The target is the protein component of ribonuclease P, the enzyme that trims transfer RNA precursors, from Candidatus Falkowbacteria. The site spans strands, helices and loops, mixing hydrophobic side chains with many positive charges.

Target sequence: MLPKENRITKKNEFDAFFGKEFKRAGGYSVSSKNFVIKSIMKKDGKSRIGFIINTKVDKRASVRNKIKRQVREVFHMNLNNLKKTVEILVVIQKGAKSLDFGQIEEEIVDLLKKMQLL

Starting 63-residue minibinder: GLSSDEYLAILVRRIREINAADKNGSSAVAVMDLRMKYKPYLSKANFDEAWRVFAELYDYDHQ

Predicted starting complex, target first:
């Protein structure tokens, strides 16, 4: 389970990933069919990850929560392997609903490699 | 010029339009970029209200 200190949970913290402030912070964004990942480098502290999923992905909160838990687990497994301290936002798209855990892991790890974080 | 309430109404309408057109559940970035664009024209309360509208459409970790 991804620890609380490694999670982004406050609305003002999400604001950093959007608009002019994201560009000014040197933010970097990559995407795949099923995920958008945005990153901001940190000077110190701990890496933190936030997660967003559109309620249209599935109307059932239990299904959306399962997808979020699987995505969070991939970051938990890779937390100690990240090459840099970062703030990360993951936007989960509709197609993620059709993936099993191994497919989620592969797709996210490929994105993290493109970001030079793994 | 427009009031903060009038800007909020425009922003909320545009957020709902973007979400309605979104087939893939991928519009969060566009919606939040738009909200940030409107920030200078919104009171703090109305900027927070725009977040509440976003939170109706998107789950996020908040614990």
């Amino acid at each position: 389970m991804l620890p609380k200190e490694n999670r982004i949970t406050k609305k003002n913290e999400f604001d950093a990933f959007f608009g002019k402030e994201f560009k000014r912070a040197g933010g970097y964004s990559v995407s795949s069919k099923n995920f958008v990942i945005k990153s901001i480098m940190k000077k110190d502290g701990k890496s933190r990850i936030g997660f967003i999923i559109n309620t249209k992905v599935d109307k059932r909160a239990s299904v959306r929560n399962k997808i979020k838990r699987q995505v969070r687990e991939v970051f938990h497994m890779n937390l100690n392997n990240l090459k840099k301290t970062v703030e990360i936002l993951v936007v989960i798209q509709k197609g993620a609903k059709s993936l099993d855990f191994g497919q989620i892991e592969e797709e996210i790890v490929d994105l993290l490699k493109k970001m030079q974080l793994l | 010029g427009l009031s903060s309430d009038e800007y909020l109404a425009i922003l909320v309408r545009r957020i709902r339009e973007i979400n309605a057109a979104d087939k893939n559940g991928s519009s969060a970035v566009a919606v939040m970029d738009l909200r940030m664009k409107y920030k200078p024209y919104l009171s703090k309360a109305n900027f927070d209200e725009a977040w509440r509208v976003f939170a109706e459409l998107y789950d996020y970790d908040h614990q």

All structures and binding outcomes here are predictions, with no affinity measurements behind them.

## S26N+M36K

What does S26N+M36K do? Binder S26 rests on target Q93, and M36 on target D15 and F18. The mutant is inferior by the score. N26 hydrogen-bonds to Q93, while K36 bonds to the target backbone and pairs with target E21. These gains may not repay the cost of putting a charge against an aromatic ring.

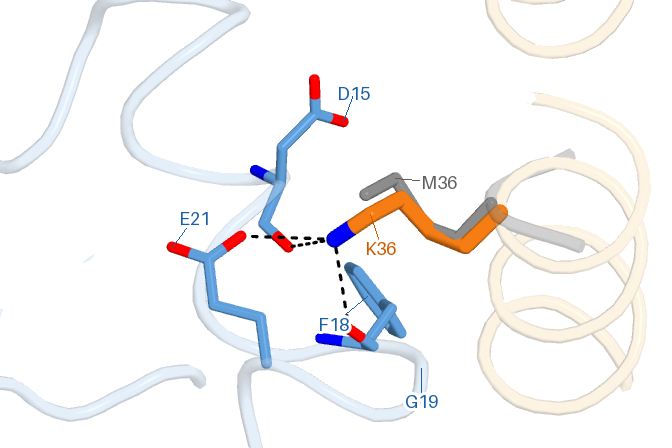
M36K near target D15, F18 and E21, with the old side chain gray, the new one orange and target residues blue. Each close-up shows one of several predicted models, with close polar atoms joined by dashes; the description keeps to bonds found in a majority of the models.

## A28R+Y58F

How does A28R+Y58F fare? Binder A28 grazes target F18, I52 and V91, while Y58 lies along target I52 to N54 and hydrogen-bonds to N54. The modelled interaction gets much weaker. F58 loses that bond, and binder N19 and N24 lose theirs. R28 finds polar partners but sits beside target K56, where repulsion may contribute.

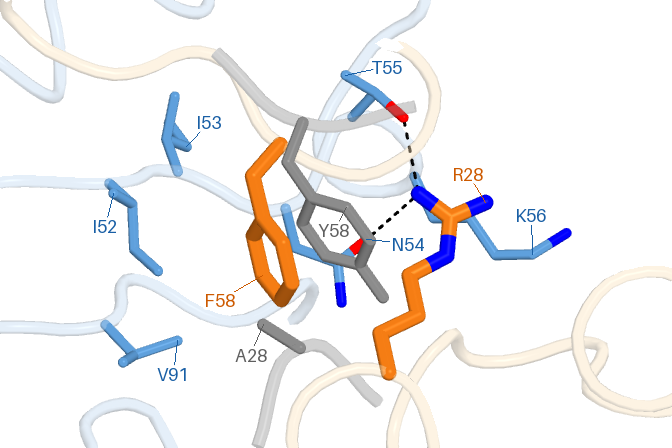
A28R+Y58F near target I52, N54 and K56.

## L57S+D59A

And L57S+D59A? Binder L57 and D59 make backbone bonds with target T55 and I53, respectively, and D59 forms a salt bridge with target R64. The pair is expected to hurt. The backbone bonds survive, but alanine gives up the bridge and the packing on I53, a plausible cost.

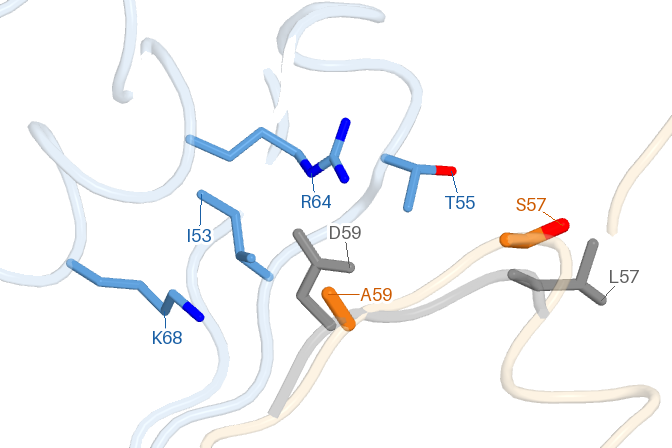
L57S+D59A near target I53, T55 and R64.

## M36R+F47S

What about M36R+F47S? Both old binder residues touch target D15, and M36 also covers target F18. This is computed to be unfavorable. S47 leaves D15, while R36 keeps both contacts and reaches target E21. As with lysine, charge may suit position 36 poorly.

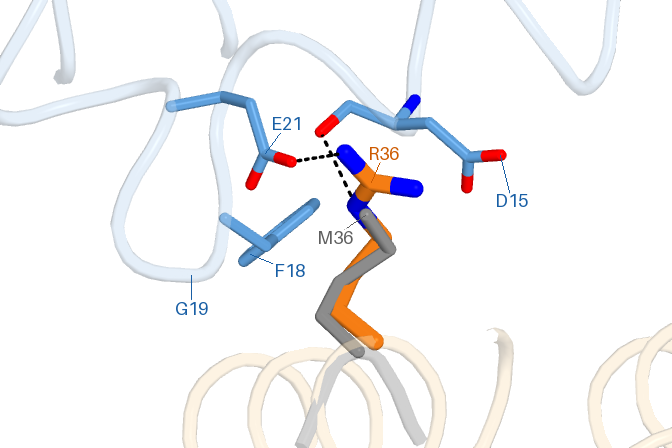
M36R near target D15, F18 and E21.

## A20R+R35Q

Where does A20R+R35Q lead? Binder A20 brushes target K56, and R35 pairs with target D15. Predicted binding weakens. R20 gains a backbone bond to K56, but Q35 has no lasting contact, and binder D48 loses its bridge to target K11. The missing charge pairs probably matter.

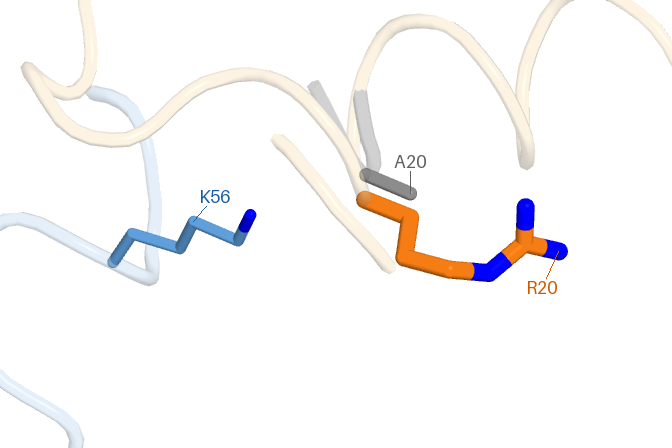
A20R beside target K56.

## S27N+L57G

What comes of S27N+L57G? Binder S27 lightly touches target N54, and L57 bonds to target T55 through its backbone. The mutant is inferior by the score. N27 loses touch, and binder N19 no longer bonds to N54. G57 keeps the backbone bonds, though, like serine, it may support the helix less well than leucine.

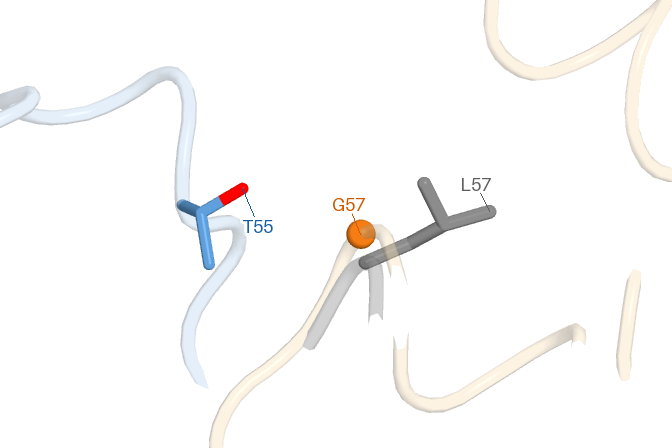
L57G beside target T55.

## K23E+N24Q+V29Y

How about K23E+N24Q+V29Y? Binder K23 skims target K94, N24 shares a backbone bond with it, and V29 sits on target F18. The trio is expected to hurt. Those contacts persist, and Y29 adds target V36 and K38, so the contacts leave the decline unexplained.

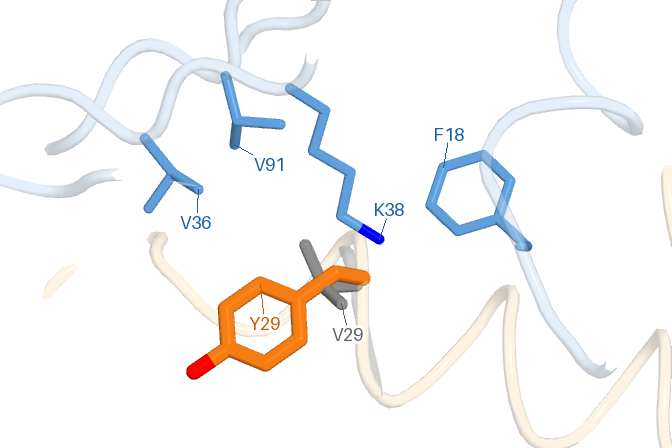
V29Y near target F18, V36 and K38.

## S26G+M32Q+D59K

What happens with S26G+M32Q+D59K? Binder S26 touches target Q93, M32 lies on target F18, and D59 pairs with target R64. The modelled interaction gets weaker. G26 barely reaches Q93, and Q32 sets a polar group against F18. K59 loses the bridge and brings positive charge to a positive patch, a likely penalty.

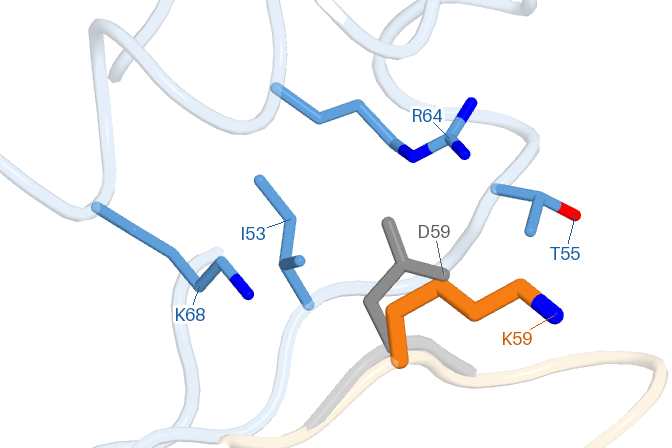
D59K near target T55, R64 and K68.

## S26G+M32L

And S26G+M32L? Again, binder S26 starts against target Q93 and M32 against target F18. This mutant is superior by the score and becomes the running best. L32 stays on F18, binder D33 now packs there too, and binder N24 gains a hydrogen bond to Q93. Leucine may fit the ring well while glycine makes room in the loop, but their effects cannot be separated.

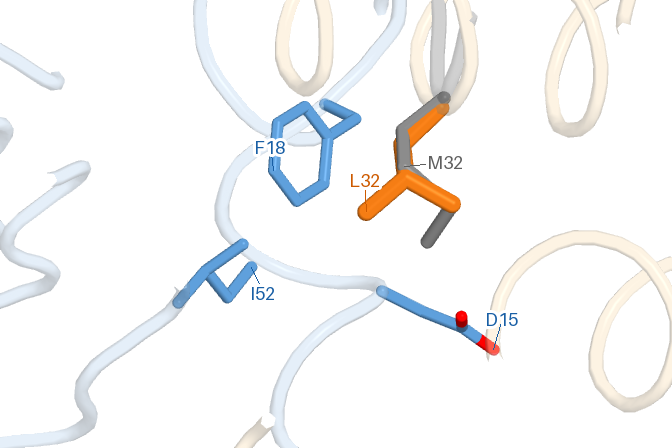
M32L near target D15, F18 and I52.

## D33E+F47N+H62R

What does D33E+F47N+H62R bring? Binder D33 touches target F18 and bonds to the backbone of target G19, F47 rests on target D15, and H62 grazes target T9. The combination is computed to be favorable, and all three mutations carry forward. E33 and R62 keep the old contacts. N47 leaves D15, which gains a salt bridge to binder K39, perhaps a better partner for an acid than phenylalanine.

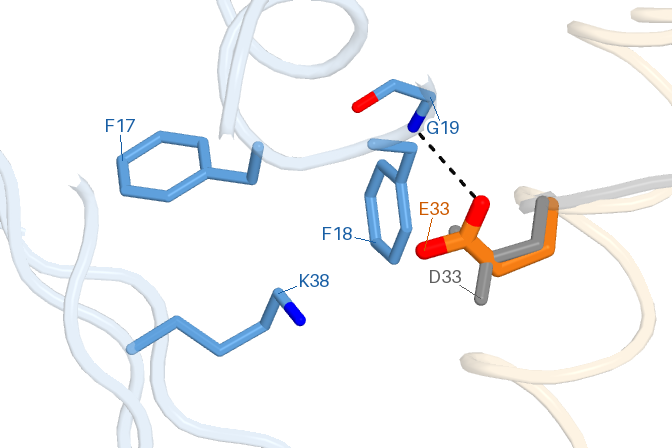
D33E near target F18, G19 and K38.

## N19D+R35L+D59N

How does N19D+R35L+D59N turn out? Binder N19 bonds to target N54 and K56, while R35 and D59 pair with target D15 and R64, respectively. It is far inferior by the score. The complex cannot be placed reliably, so new contacts are unknown. Removing both salt bridges is a likely contributor.

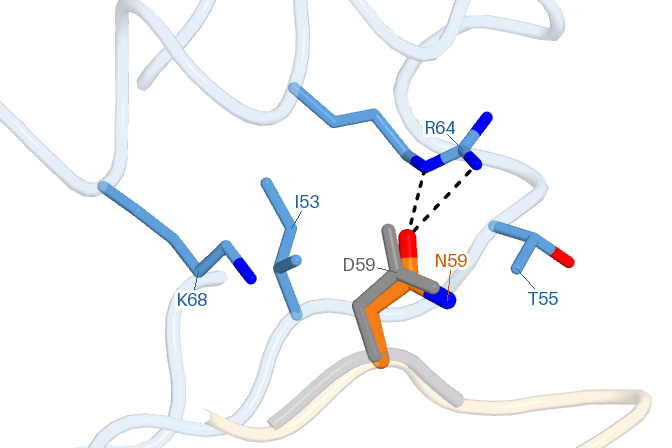
D59N near target I53, R64 and K68.

## N24H+Y58T+Q63E

What follows from N24H+Y58T+Q63E? Binder N24 bonds to target Q93 and K94, Y58 packs against target I52 and N54, and Q63 skims target K4 and T9. The modelled interaction weakens sharply. H24 loses the Q93 bond, and E63 stays peripheral. T58 keeps its neighbors, but binder N19 and D22 stop bonding to N54, suggesting that tyrosine helps organize this region.

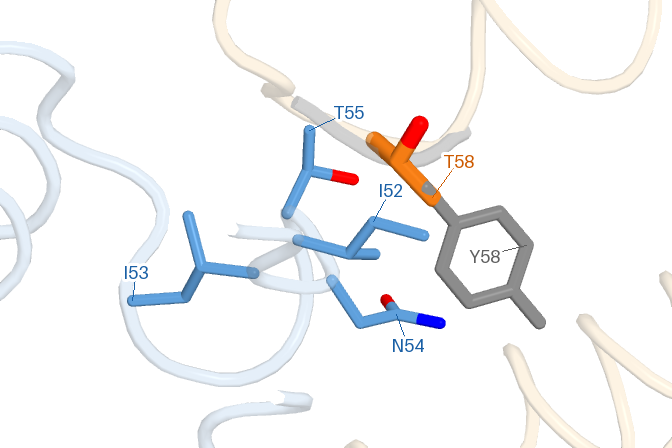
Y58T near target I52, N54 and T55.

## L32I+R35L

What about L32I+R35L? Binder L32 sits on target F18, and R35 pairs with target D15. The change is expected to hurt badly. I32 still touches F18, but L35 leaves the interface and binder E33 loses its bond to target G19. The lost bridge is again a suspect, as is isoleucine's different branching.

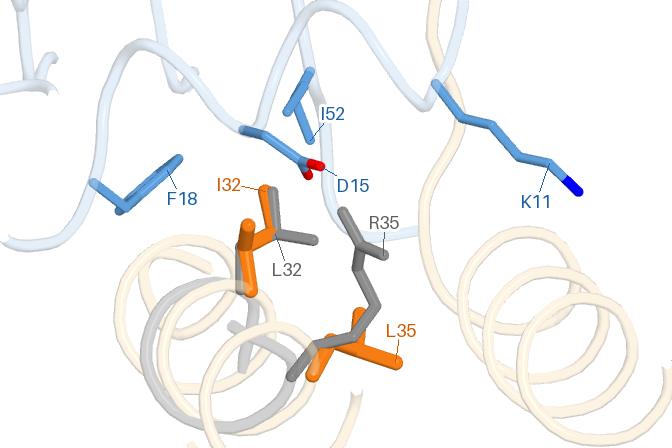
L32I+R35L near target D15 and F18.

## G26M+W51F

How does G26M+W51F compare? Binder G26 barely meets target V91 and Q93, while W51 spans target K11 and F14. The result is computed to be strongly unfavorable. The smaller F51 no longer reaches F14, and M26 presses on Q93, possibly displacing binder N24's bond to it. Either loss could matter.

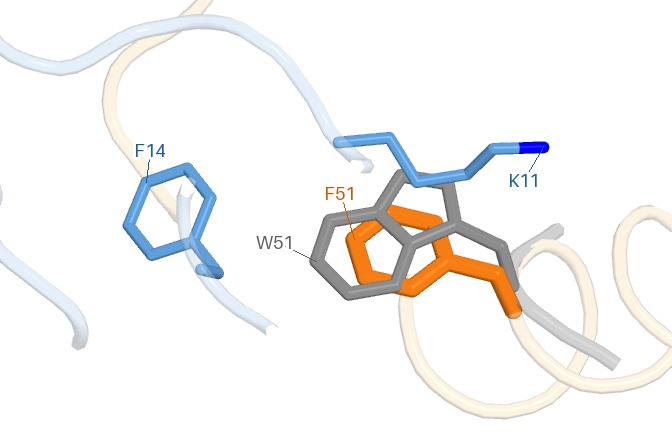
W51F beside target K11 and F14.

## K37A+A55G

What does K37A+A55G do? Neither binder K37 nor A55 has a sustained target contact. The modelled interaction gets stronger, making this the running best. The new residues make no steady contact either, so the interface offers no explanation.

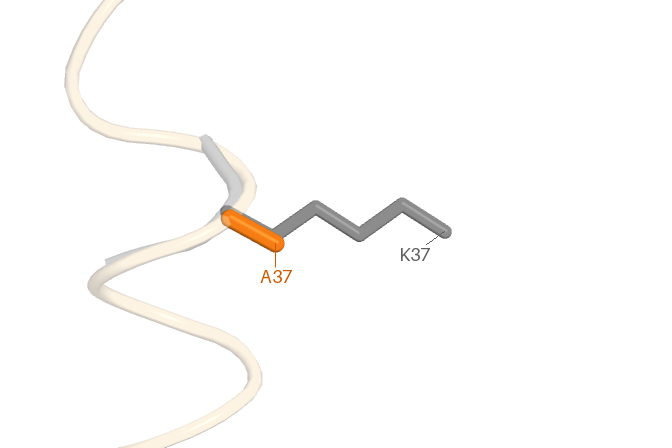
K37A, with no target residue close enough to draw.

## N24E+A28V

And N24E+A28V? Binder N24 bonds to target Q93 and K94, and A28 grazes target I52 and V91. The mutant is inferior by the score. V28 packs against both hydrophobic residues, but binder Y58 loses I52 and E24 gives up both bonds. Those losses may outweigh the added packing.

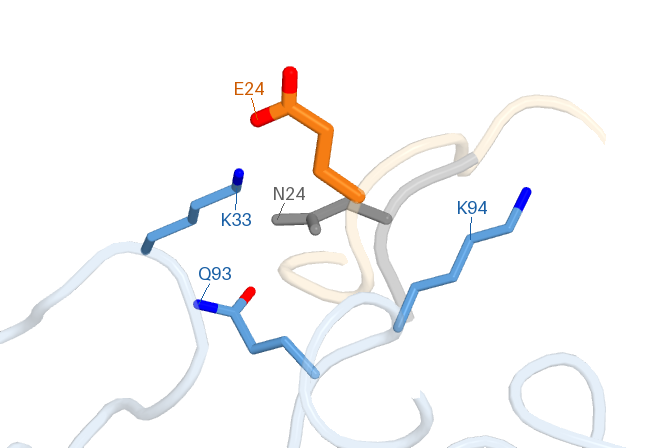
N24E near target Q93 and K94.

## What the target wants

The overall best design carries S26G+M32L+D33E+K37A+F47N+A55G+H62R and is far superior to the start by the score, with a confidently predicted interface.

Final sequence: GLSSDEYLAILVRRIREINAADKNGGSAVAVLELRMAYKPYLSKANNDEAWRVFGELYDYDRQ

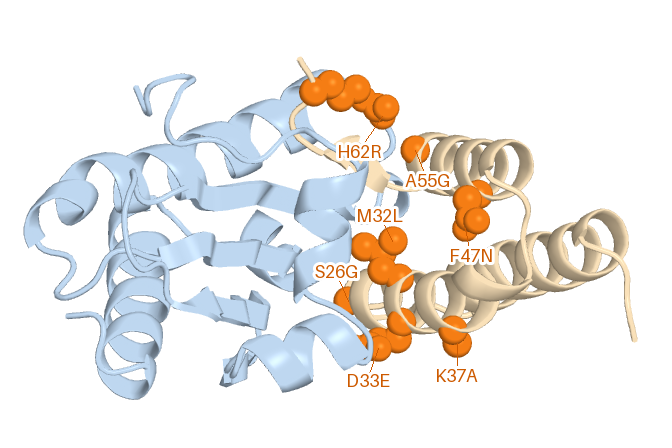
The final complex, with the target pale blue, the binder pale orange and side chains that differ from the start as orange spheres.

Because mutations always came in groups, preferences at single positions are inferences.

The predictions favor hydrophobic cover for the target's exposed rings: binder V29, L32 and M36 on target F18, and binder W51 and Y60 on target F14. Along the target strand from I52 to N54, they favor keeping binder F54 and Y58, with backbone bonds from binder L57 and D59 to target T55 and I53.

Charges work best in the models when matched locally. Binder R35 and K39 meet target D15, while binder D48, D59 and D61 meet target K11, R64 and the K68/R72 pair, respectively. Small polar binder residues complete the interface: N19, D22 and S27 at target N54, and N24 at target Q93 and K94, with glycine nearby at binder position 26.

The predictions argue against removing the binder's charge at 35 or 59, adding positive charge at 36, enlarging 26 or 28, shrinking 51 or 57, and replacing N24 or Y58. Extra contacts alone are a poor guide, since several mutants gain them and still have weaker predicted binding.